Mutations in an antibody Fv directed at a DsrE/DsrF family protein

The target is an intracellular sulfur oxidation DsrE/DsrF family protein from Sphingomonadales, or possibly one domain of it: MRILIAAIALGFAGASLAQTPAVPSNPTPKDIPGAMERPDPSLRYRILFDVSEPNADKTKPHQTLRRAAAMLNAMAANGVRPAAGDIAIVVHGAPDVNLLTDAAHQKRFGTPNPSRQLLEDLAKAGVSVRICGQSYLGHGYARDELHPAVQLDLMAMTTIANLMARGYGVVRDD

The starting Fv is: VH: EVKLEESGGGLVQPGGSMKLSCVASGFTKKDYVVNWVRQSPEKGLEWVAEIDIDEYFEVTYYAESVKGRFTISSDKSKRSVYLQMNNLRAEDTGIYFCSLTILDLDYWGQGTLVTVSS VL: QAVVTQESALTTSPGETVTLTCRSSTGAVISSLPVNWVQEKPDHLFTGLIGGGNNRVPGVPARFSGSLIGDKAALTITGAQTDDEAIYFCALSFPDGRVFGGGTKLTVL

Computed backbone of the complex, before any changes:
Amino acid sequence: MRILIAAIALGFAGASLAQTPAVPSNPTPKDIPGAMERPDPSLRYRILFDVSEPNADKTKPHQTLRRAAAMLNAMAANGVRPAAGDIAIVVHGAPDVNLLTDAAHQKRFGTPNPSRQLLEDLAKAGVSVRICGQSYLGHGYARDELHPAVQLDLMAMTTIANLMARGYGVVRDD
Amino acid sequence: EVKLEESGGGLVQPGGSMKLSCVASGFTKKDYVVNWVRQSPEKGLEWVAEIDIDEYFEVTYYAESVKGRFTISSDKSKRSVYLQMNNLRAEDTGIYFCSLTILDLDYWGQGTLVTVSS
Amino acid sequence: QAVVTQESALTTSPGETVTLTCRSSTGAVISSLPVNWVQEKPDHLFTGLIGGGNNRVPGVPARFSGSLIGDKAALTITGAQTDDEAIYFCALSFPDGRVFGGGTKLTVL
């Protein structure tokens, strides 16, 4: 009888934690009552996003950053919070601009970086954001123009290969 | 072929409410933007509100002149976007258009007239 | 907030090339700022023309093109036709909304 009270309290605490968004600056996807496949708290998620498409809308955060945040928020709503570094975003090519500081983006493009706040919130949620040094430096960007939350890697292809060898699944967002 | 159909306009007194609808069809993209734009003789074309629709979520934006009074929403299952207009004023009178943006290209509906008059 | 300025009126003749311009009070119109062009015909018939700099909406004739000229966005009609007589609006997209110009009335005599 004494143990039964503790179990009820844990159940209520678990439900409360599941409603806090992992990335508050991005909307949480609407719940689907009766959905069969849901984020599973018994799994260890190691996911990388391979990002090379240009922004669909240059005035807004990059669509793949928004979708990665949405995935994290859907996971959180179902009691799943991946460990730091288990979700990675690897950027190369045209979308490199999304990883600039506001100052650098303002100087080069005339606006603050539309992705800056979301990038910071993803990093705060434990997402590992990496940029391809070949494409970033190849575009002529300086090292101090890169947002400090972003890790500068040698080459996106070798980063992706390393993460896959460590058991990461690849998500490509068309 | 992309098609847009607005409805719900009419005559309403100041302080009243009205809900506009926009049905959009003829495209398969799951990411798109719908804007409400109004036209009046006094102000020309004036942007009113935007809903940025992603497959997994949506984000809304409003002109300063309508913030707190207007609400844009969607029902993806009906390919519909709505504009709930509350506390209407005479300056809200105009022809209201929905405009769909896919891959930077705009498509326009035929408009629905809203008249705010006592 | 931003003000978008267009010529109030322009006159051209059939077969001539005419260029309409669009500028922002917040600075130069550059390739990173989305620009859309739309045509209004009677009675309040709006047709999208150009988006993404120089991409035509399907069905828009090839004589319509978009560009940047100096610090402005431009819509060029190469070989104007009498049925091109209309009002032409540009729209600039900012992170927090769109701003339309006042429109250019194009007369084709």
């Amino acid at each position: 009888m004494r143990i039964l009270i503790a179990a009820i309290a844990l159940g209520f605490a678990g439900a409360s934690l599941a409603q806090t968004p992992a990335v508050p600056s991005n909307p949480t996807p609407k719940d689907i009552p009766g959905a069969m496949e849901r984020p599973d708290p018994s799994l260890r998620y190691r996911i990388l996003f391979d990002v090379s498409e240009p922004n669909a809308d240059k005035t807004k955060p990059h669509q793949t950053l928004r979708r990665a945040a949405a995935m994290l928020n859907a996971m959180a709503a179902n009691g799943v919070r991946p460990a730091a570094g288990d979700i990675a975003i690897v950027v190369h090519g045209a979308p490199d601009v999304n990883l600039l500081t506001d100052a650098a983006h303002q100087k080069r493009f005339g606006t603050p970086n539309p992705s800056r706040q979301l990038l910071e919130d993803l990093a705060k949620a434990g997402v590992s954001v990496r940029i391809c040094g070949q494409s970033y430096l190849g575009h002529g960007y300086a090292r101090d123009e890169l947002h400090p939350a972003v890790q500068l890697d040698l080459m996106a292809m070798t980063t992706i290969a390393n993460l896959m060898a460590r058991g990461y699944g690849v998500v490509r967002d068309d | 072929e992309v098609k847009l159909e607005e409805s719900g306009g009419g005559l309403v007194q100041p302080g009243g409410s009205m809900k506009l609808s926009c049905v959009a069809s003829g495209f398969t993209k799951k990411d798109y933007v719908v804007n409400w734009v109004r036209q009046s003789p006094e102000k020309g074309l004036e942007w009113v509100a935007e809903i940025d629709i992603d497959e997994y979520f949506e984000v809304t934006y409003y002109a300063e002149s309508v913030k707190g009074r207007f609400t844009i929403s969607s029902d993806k299952s009906k390919r519909s976007v709505y504009l709930q207009m509350n506390n209407l004023r005479a300056e809200d009178t105009g022809i209201y258009f929905c405009s769909l943006t896919i891959l930077d290209l705009d498509y326009w509906g035929q408009g629905t007239l809203v008249t705010v008059s006592s | 907030q931003a003000v978008v300025t267009q010529e109030s009126a322009l006159t051209t003749s059939p077969g001539e090339t005419v260029t309409l311009t669009c500028r922002s009070s917040t600075g130069a119109v550059i390739s990173s700022l989305p620009v859309n062009w739309v045509q209004e015909k009677p009675d309040h018939l709006f047709t999208g023309l150009i988006g993404g700099g120089n991409n035509r909406v399907p069905g828009v004739p090839a004589r319509f093109s978009g560009s940047l000229i100096g610090d402005k966005a431009a819509l060029t009609i190469t070989g104007a036709q009498t049925d091109d007589e209309a009002i032409y609006f540009c729209a600039l997209s900012f992170p927090d909304g769109r701003v339309f110009g006042g429109g250019t009335k194009l007369t084709v005599l």

Numbering is sequential along each chain, and binder residues are marked heavy or light. All structures and effects on binding come from computation, not experiment.

The site includes target R66, R67 and A70 in a helix, F109 in another helical stretch, and loops around P27 and from P54 to K60. At the start, heavy D31 and D54 form salt bridges with target R67, heavy D52 with R66, and heavy E50 with K60. Heavy Y56 and F57 lie against the arginine-bearing helix, light I30 and S32 meet target F109, and light P34 and P95 rest on target T59. Each round is compared with the parent sequence, the best design up to that point.

In round 1, heavy V59L with light S93Q renders the binder far less potent in prediction. Heavy V59 in the parent rests on target P27, and light S93 grazes target T59. Both replacements are larger and may crowd the interface, but the variant cannot be placed reliably, and neither mutation can be singled out.

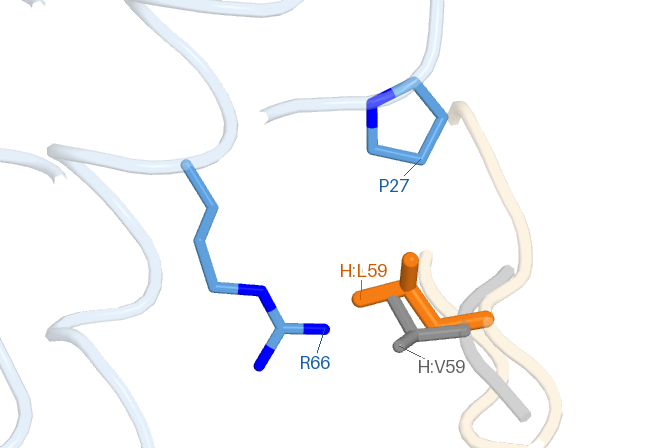
Heavy V59L near target P27 and R66, with the old side chain gray, the new one orange and target residues blue. In every panel, a dashed line is a polar contact in that particular model; the description keeps to bonds found in a majority of the models.

In round 2, the predicted outcome of heavy D52Q with heavy F57Q is a large loss of engagement. Heavy D52 lies against target K60 and pairs with R66, while heavy F57 covers target P27, R66 and A70. The glutamines remove a charge and an aromatic surface together, and no dependable pose remains.

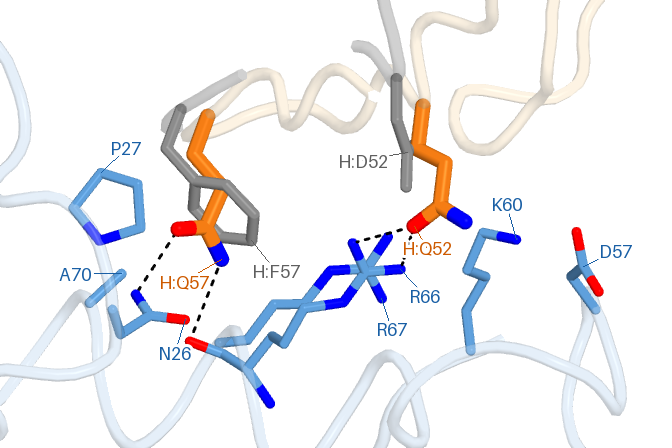
Heavy F57Q and D52Q with target N26, P27, D57, K60, R66, R67 and A70.

Here is what heavy D104H does in round 3: it lowers predicted affinity. The aspartate, in CDR-H3, only brushes target A56, and the variant's placement is uncertain. An acid may suit the neighborhood of target K58, but so faint a contact does not explain the loss.

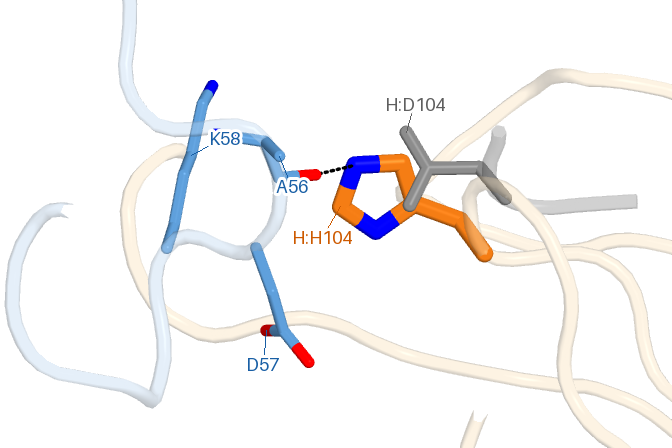
Heavy D104H beside target A56, D57 and K58.

In round 4, heavy F57H renders the modelled binder much less potent. Histidine keeps a ring but is smaller and more polar, and the complex no longer settles into a clear arrangement. The patch formed by target P27, A70 and R66 appears to favor phenylalanine's nonpolar face.

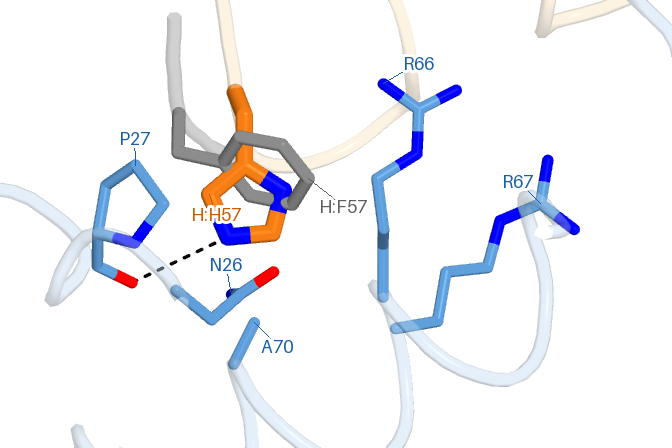
Heavy F57H with target N26, P27, R66, R67 and A70.

In round 5, the computed outcome of heavy Y56I is a large loss. The tyrosine lies against target R67, where a flat ring can offer a cation–π interaction that branched isoleucine cannot. This explanation is tentative, because the variant has no reliable pose.

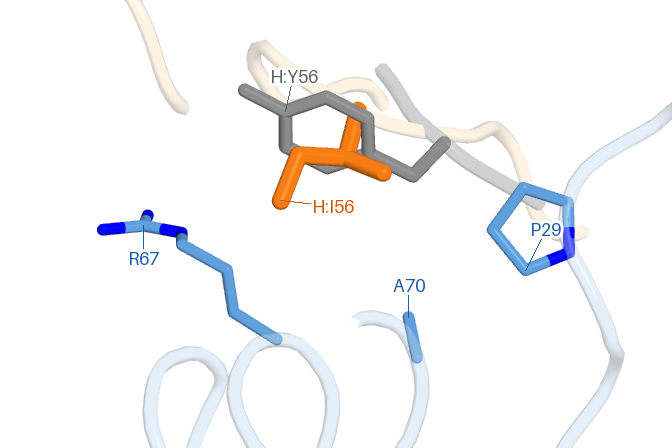
Heavy Y56I with target P29, R67 and A70.

In round 6, heavy D52G, heavy F57D and light F94L together sharply lower predicted affinity. Glycine cannot keep the salt bridge to target R66, and aspartate replaces the ring covering target P27 and A70 with a charge. Light F94 only skims target T59. The binding geometry is unresolved and the individual effects cannot be separated.

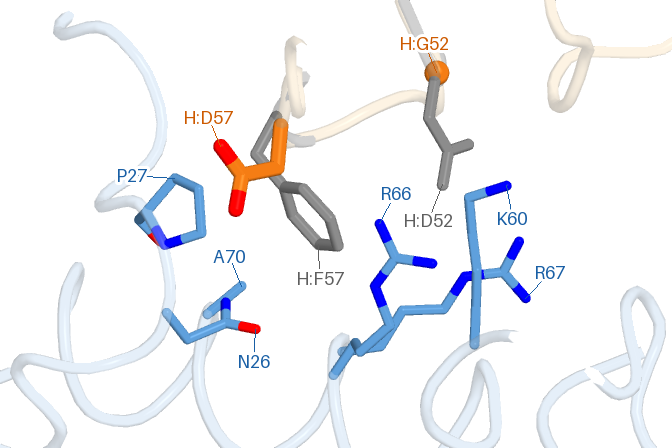
Heavy F57D and D52G, laid onto the parent's pose, with target N26, P27, K60, R66, R67 and A70.

In round 7, light P95T renders the binder more potent in prediction. Proline simply rests on target T59, whereas threonine forms a hydrogen bond to its backbone. This polar anchor plausibly accounts for the gain, even though heavy D104 now sits near the like-charged target D57. The mutation enters the parent sequence.

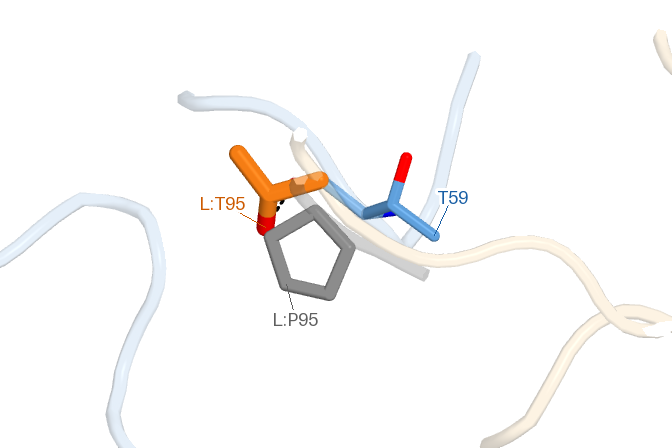
Light P95T beside target T59.

In round 8, the modelled outcome of heavy Y56A, heavy F57W and light T95W is a large loss. Alanine removes the ring on target R67, one tryptophan enlarges the ring on target P27, R66 and A70, and the other replaces the threonine bonded to target T59. With no trustworthy pose, any of these could be responsible.

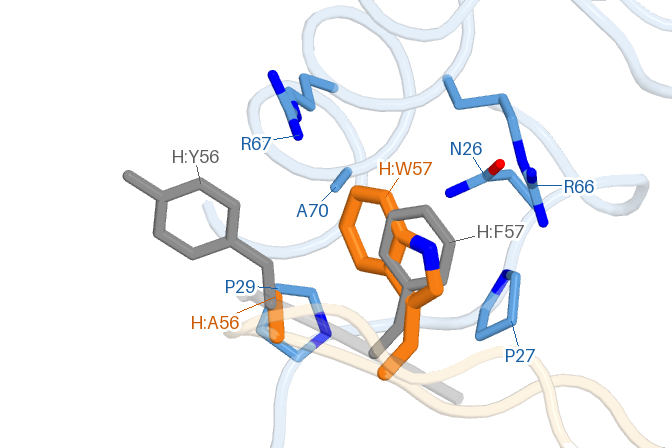
Heavy F57W and Y56A, laid onto the parent's pose, with target N26, P27, P29, R66, R67 and A70.

In round 9, light P34Y raises predicted affinity. Proline reaches only target T59, while tyrosine spans K58, T59 and T111. Heavy D104 also gains a salt bridge to target K58 and a hydrogen bond to its backbone. Light S32 loses its packing and backbone hydrogen bond with target F109, and light S31 takes over the packing. The larger ring seems to fill space and seat the lysine-bearing loop, and it is carried forward.

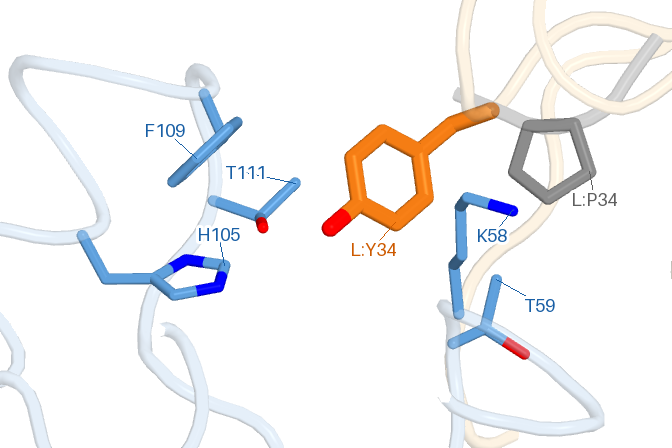
Light P34Y with target K58, T59, H105, F109 and T111.

In round 10, heavy K29F, heavy V33T and light S93N render the modelled binder less potent. Heavy position 29 has no lasting target contact in either form, and the other two sites remain at the margins of target D57 and T59, respectively. Heavy K30 comes close to target R67, so repulsion between positive charges may contribute.

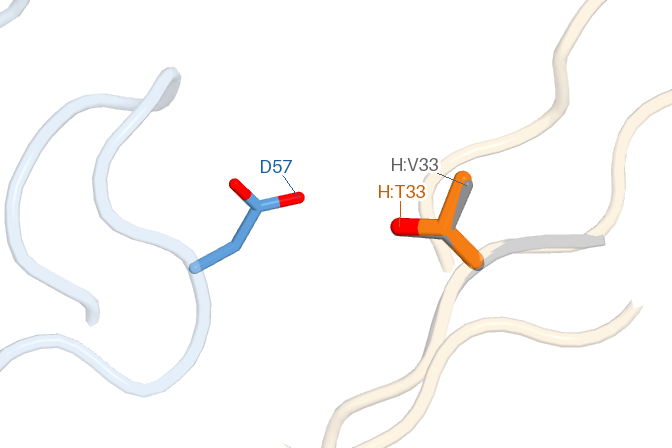
Heavy V33T beside target D57.

In round 11, the predicted outcome of light S93N alone is essentially no change. Serine and asparagine both merely brush target T59. This suggests that the previous loss stems from one or both heavy mutations. The parent keeps serine.

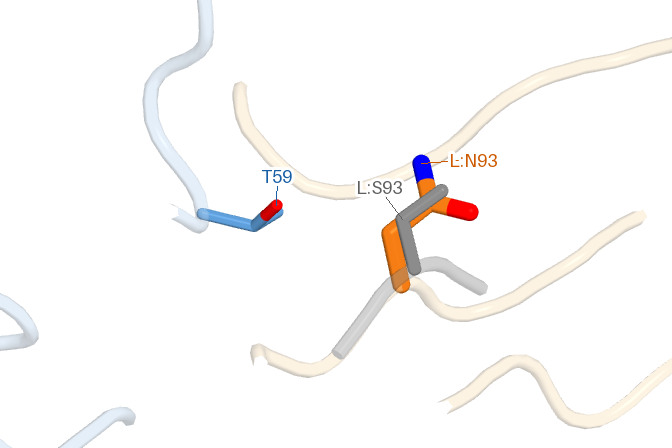
Light S93N beside target T59.

In round 12, heavy D54P with light V29L raises computed affinity. Heavy D54 gives up its packing and salt bridge with target R67, and proline only grazes R66, but heavy E55 now pairs with R67. Heavy D31 gains packing against target Q63 and heavy F57 against N26, while heavy V59 leaves P27. Proline may reshape CDR-H2 so that the neighboring acid serves the arginine. Light position 29 stays clear of the target, though an indirect effect cannot be excluded. Both mutations are retained.

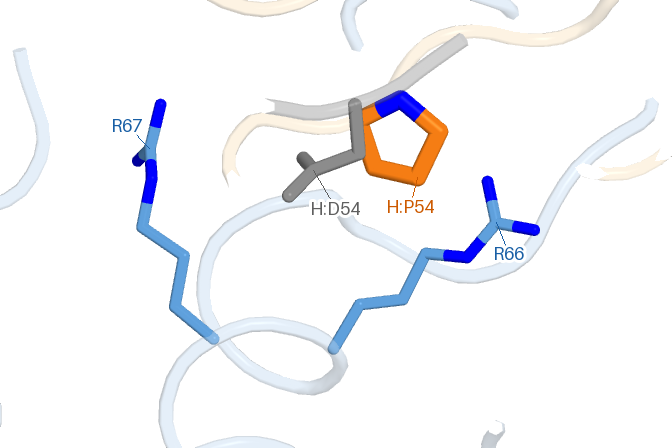
Heavy D54P with target R66 and R67.

In round 13, heavy D52E, F57I and L103M render the binder far less potent in prediction. Heavy E52 preserves the contacts with target K60 and R66. Heavy M103 keeps a backbone hydrogen bond with target A56 and adds packing on target P54 and A56. Heavy I57 still touches target P27 and R66 but loses N26 and A70. That reduced coverage is the likeliest cause, although it is not isolated here.

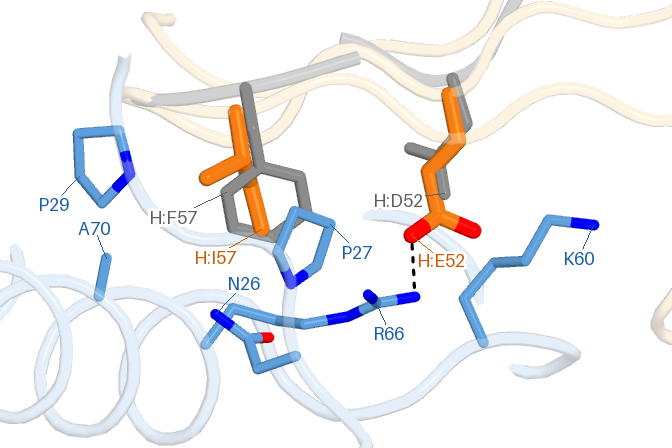
Heavy F57I and D52E with target N26, P27, P29, K60, R66 and A70.

In round 14, the computed outcome of light Y34F is little or no change. In the current parent, the tyrosine contacts target K58, T59, F109 and T111 and hydrogen-bonds to T111. Phenylalanine loses that bond and the F109 contact but keeps the rest, implying that the ring matters more than its hydroxyl. Tyrosine stays.

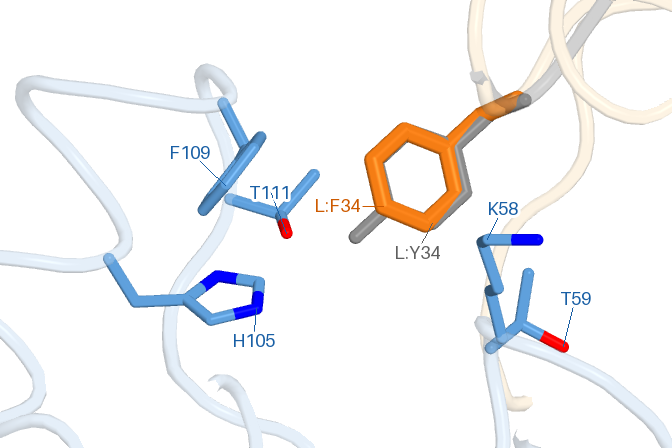
Light Y34F with target K58, T59, H105, F109 and T111.

In round 15, light Y34Q with light F94Y lowers predicted affinity. Glutamine scarcely reaches target T59 and T111, giving up the tyrosine's broad packing and hydrogen bond, and heavy V33 loses its packing on target D57. Light position 94 remains at the fringe of target T59 and K60, so the missing ring at light 34 is the more probable cause.

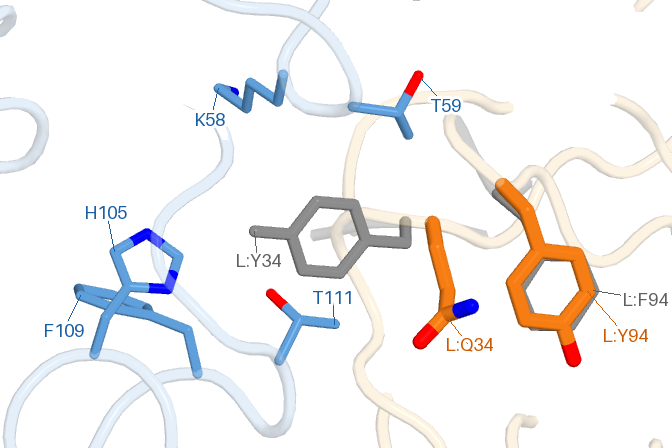
Light Y34Q and F94Y with target K58, T59, H105, F109 and T111.

In round 16, heavy V33L, heavy L103M and light L33W render the modelled binder more potent. Heavy L33 lies against target D57, as valine does. Heavy M103 again adds packing on target P54 and A56 while preserving the backbone bond. Light W33 keeps leucine's contacts with target K58 and F109 and extends to V97. Broader nonpolar contact probably explains the gain, though no single mutation can be credited. All three join the parent sequence.

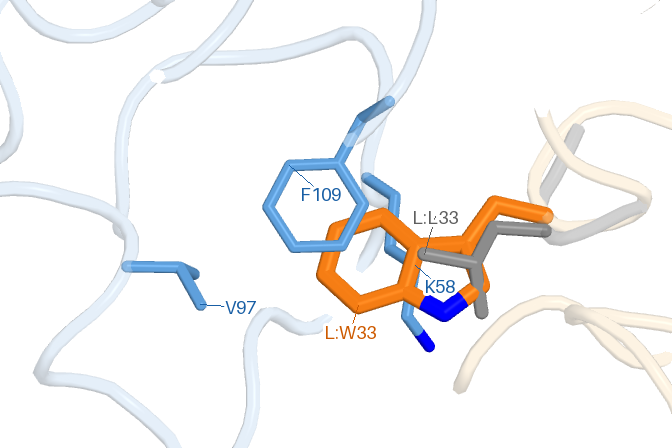
Light L33W with target K58, V97 and F109.

In round 17, the predicted outcome of heavy Y56I on this parent is a large loss. Isoleucine touches the same target residues as tyrosine, P29, R67 and A70, but heavy F57 loses its contact with A70. The tyrosine ring may therefore both complement the arginine and hold its neighbor in place. As in round 5, isoleucine is a poor substitute.

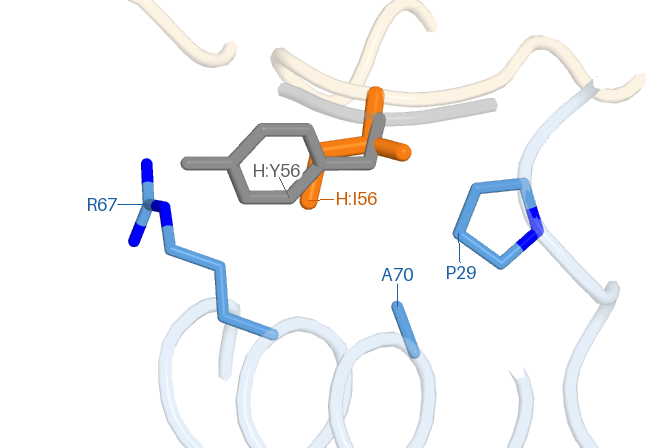
Heavy Y56I with target P29, R67 and A70.

The best design is that of round 16, carrying heavy V33L, D54P and L103M and light V29L, L33W, P34Y and P95T. It is predicted to bind far better than the start, with a confidently modelled interface: VH: EVKLEESGGGLVQPGGSMKLSCVASGFTKKDYLVNWVRQSPEKGLEWVAEIDIPEYFEVTYYAESVKGRFTISSDKSKRSVYLQMNNLRAEDTGIYFCSLTIMDLDYWGQGTLVTVSS VL: QAVVTQESALTTSPGETVTLTCRSSTGALISSWYVNWVQEKPDHLFTGLIGGGNNRVPGVPARFSGSLIGDKAALTITGAQTDDEAIYFCALSFTDGRVFGGGTKLTVL

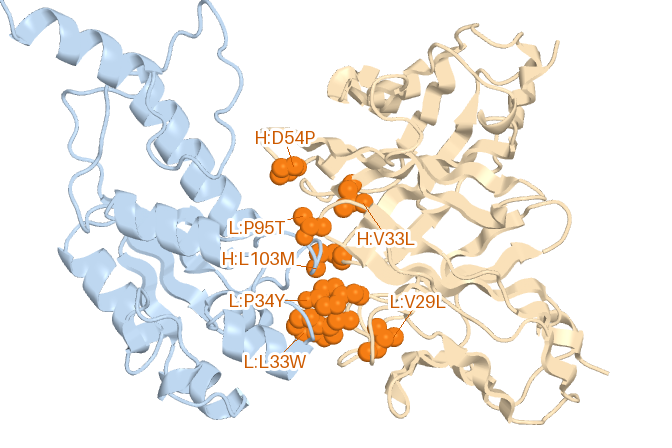
The whole final complex, with the target pale blue, the binder pale orange and side chains that differ from the start as orange spheres.

Against this target, the predictions favor acidic side chains facing the basic residues: heavy D31 and E55 at target R67, heavy D52 at R66, heavy E50 at K60 and heavy D104 at K58. Heavy K30 supplies the opposite pairing with target D174. They favor tyrosine at heavy 56 and phenylalanine at heavy 57, covering the arginine-bearing helix and target P27 and P29.

Along the target loop from P54 to K60, the predictions favor an aromatic ring at light 34 and a hydrogen-bonding threonine at light 95. Methionine at heavy 103 and tryptophan at light 33, which reaches target V97 and F109, are favored as part of a combination. The changes to avoid are replacing either CDR-H2 ring, putting histidine at heavy 104 and, more tentatively, removing the ring at light 34 or bringing positive charge near target R67.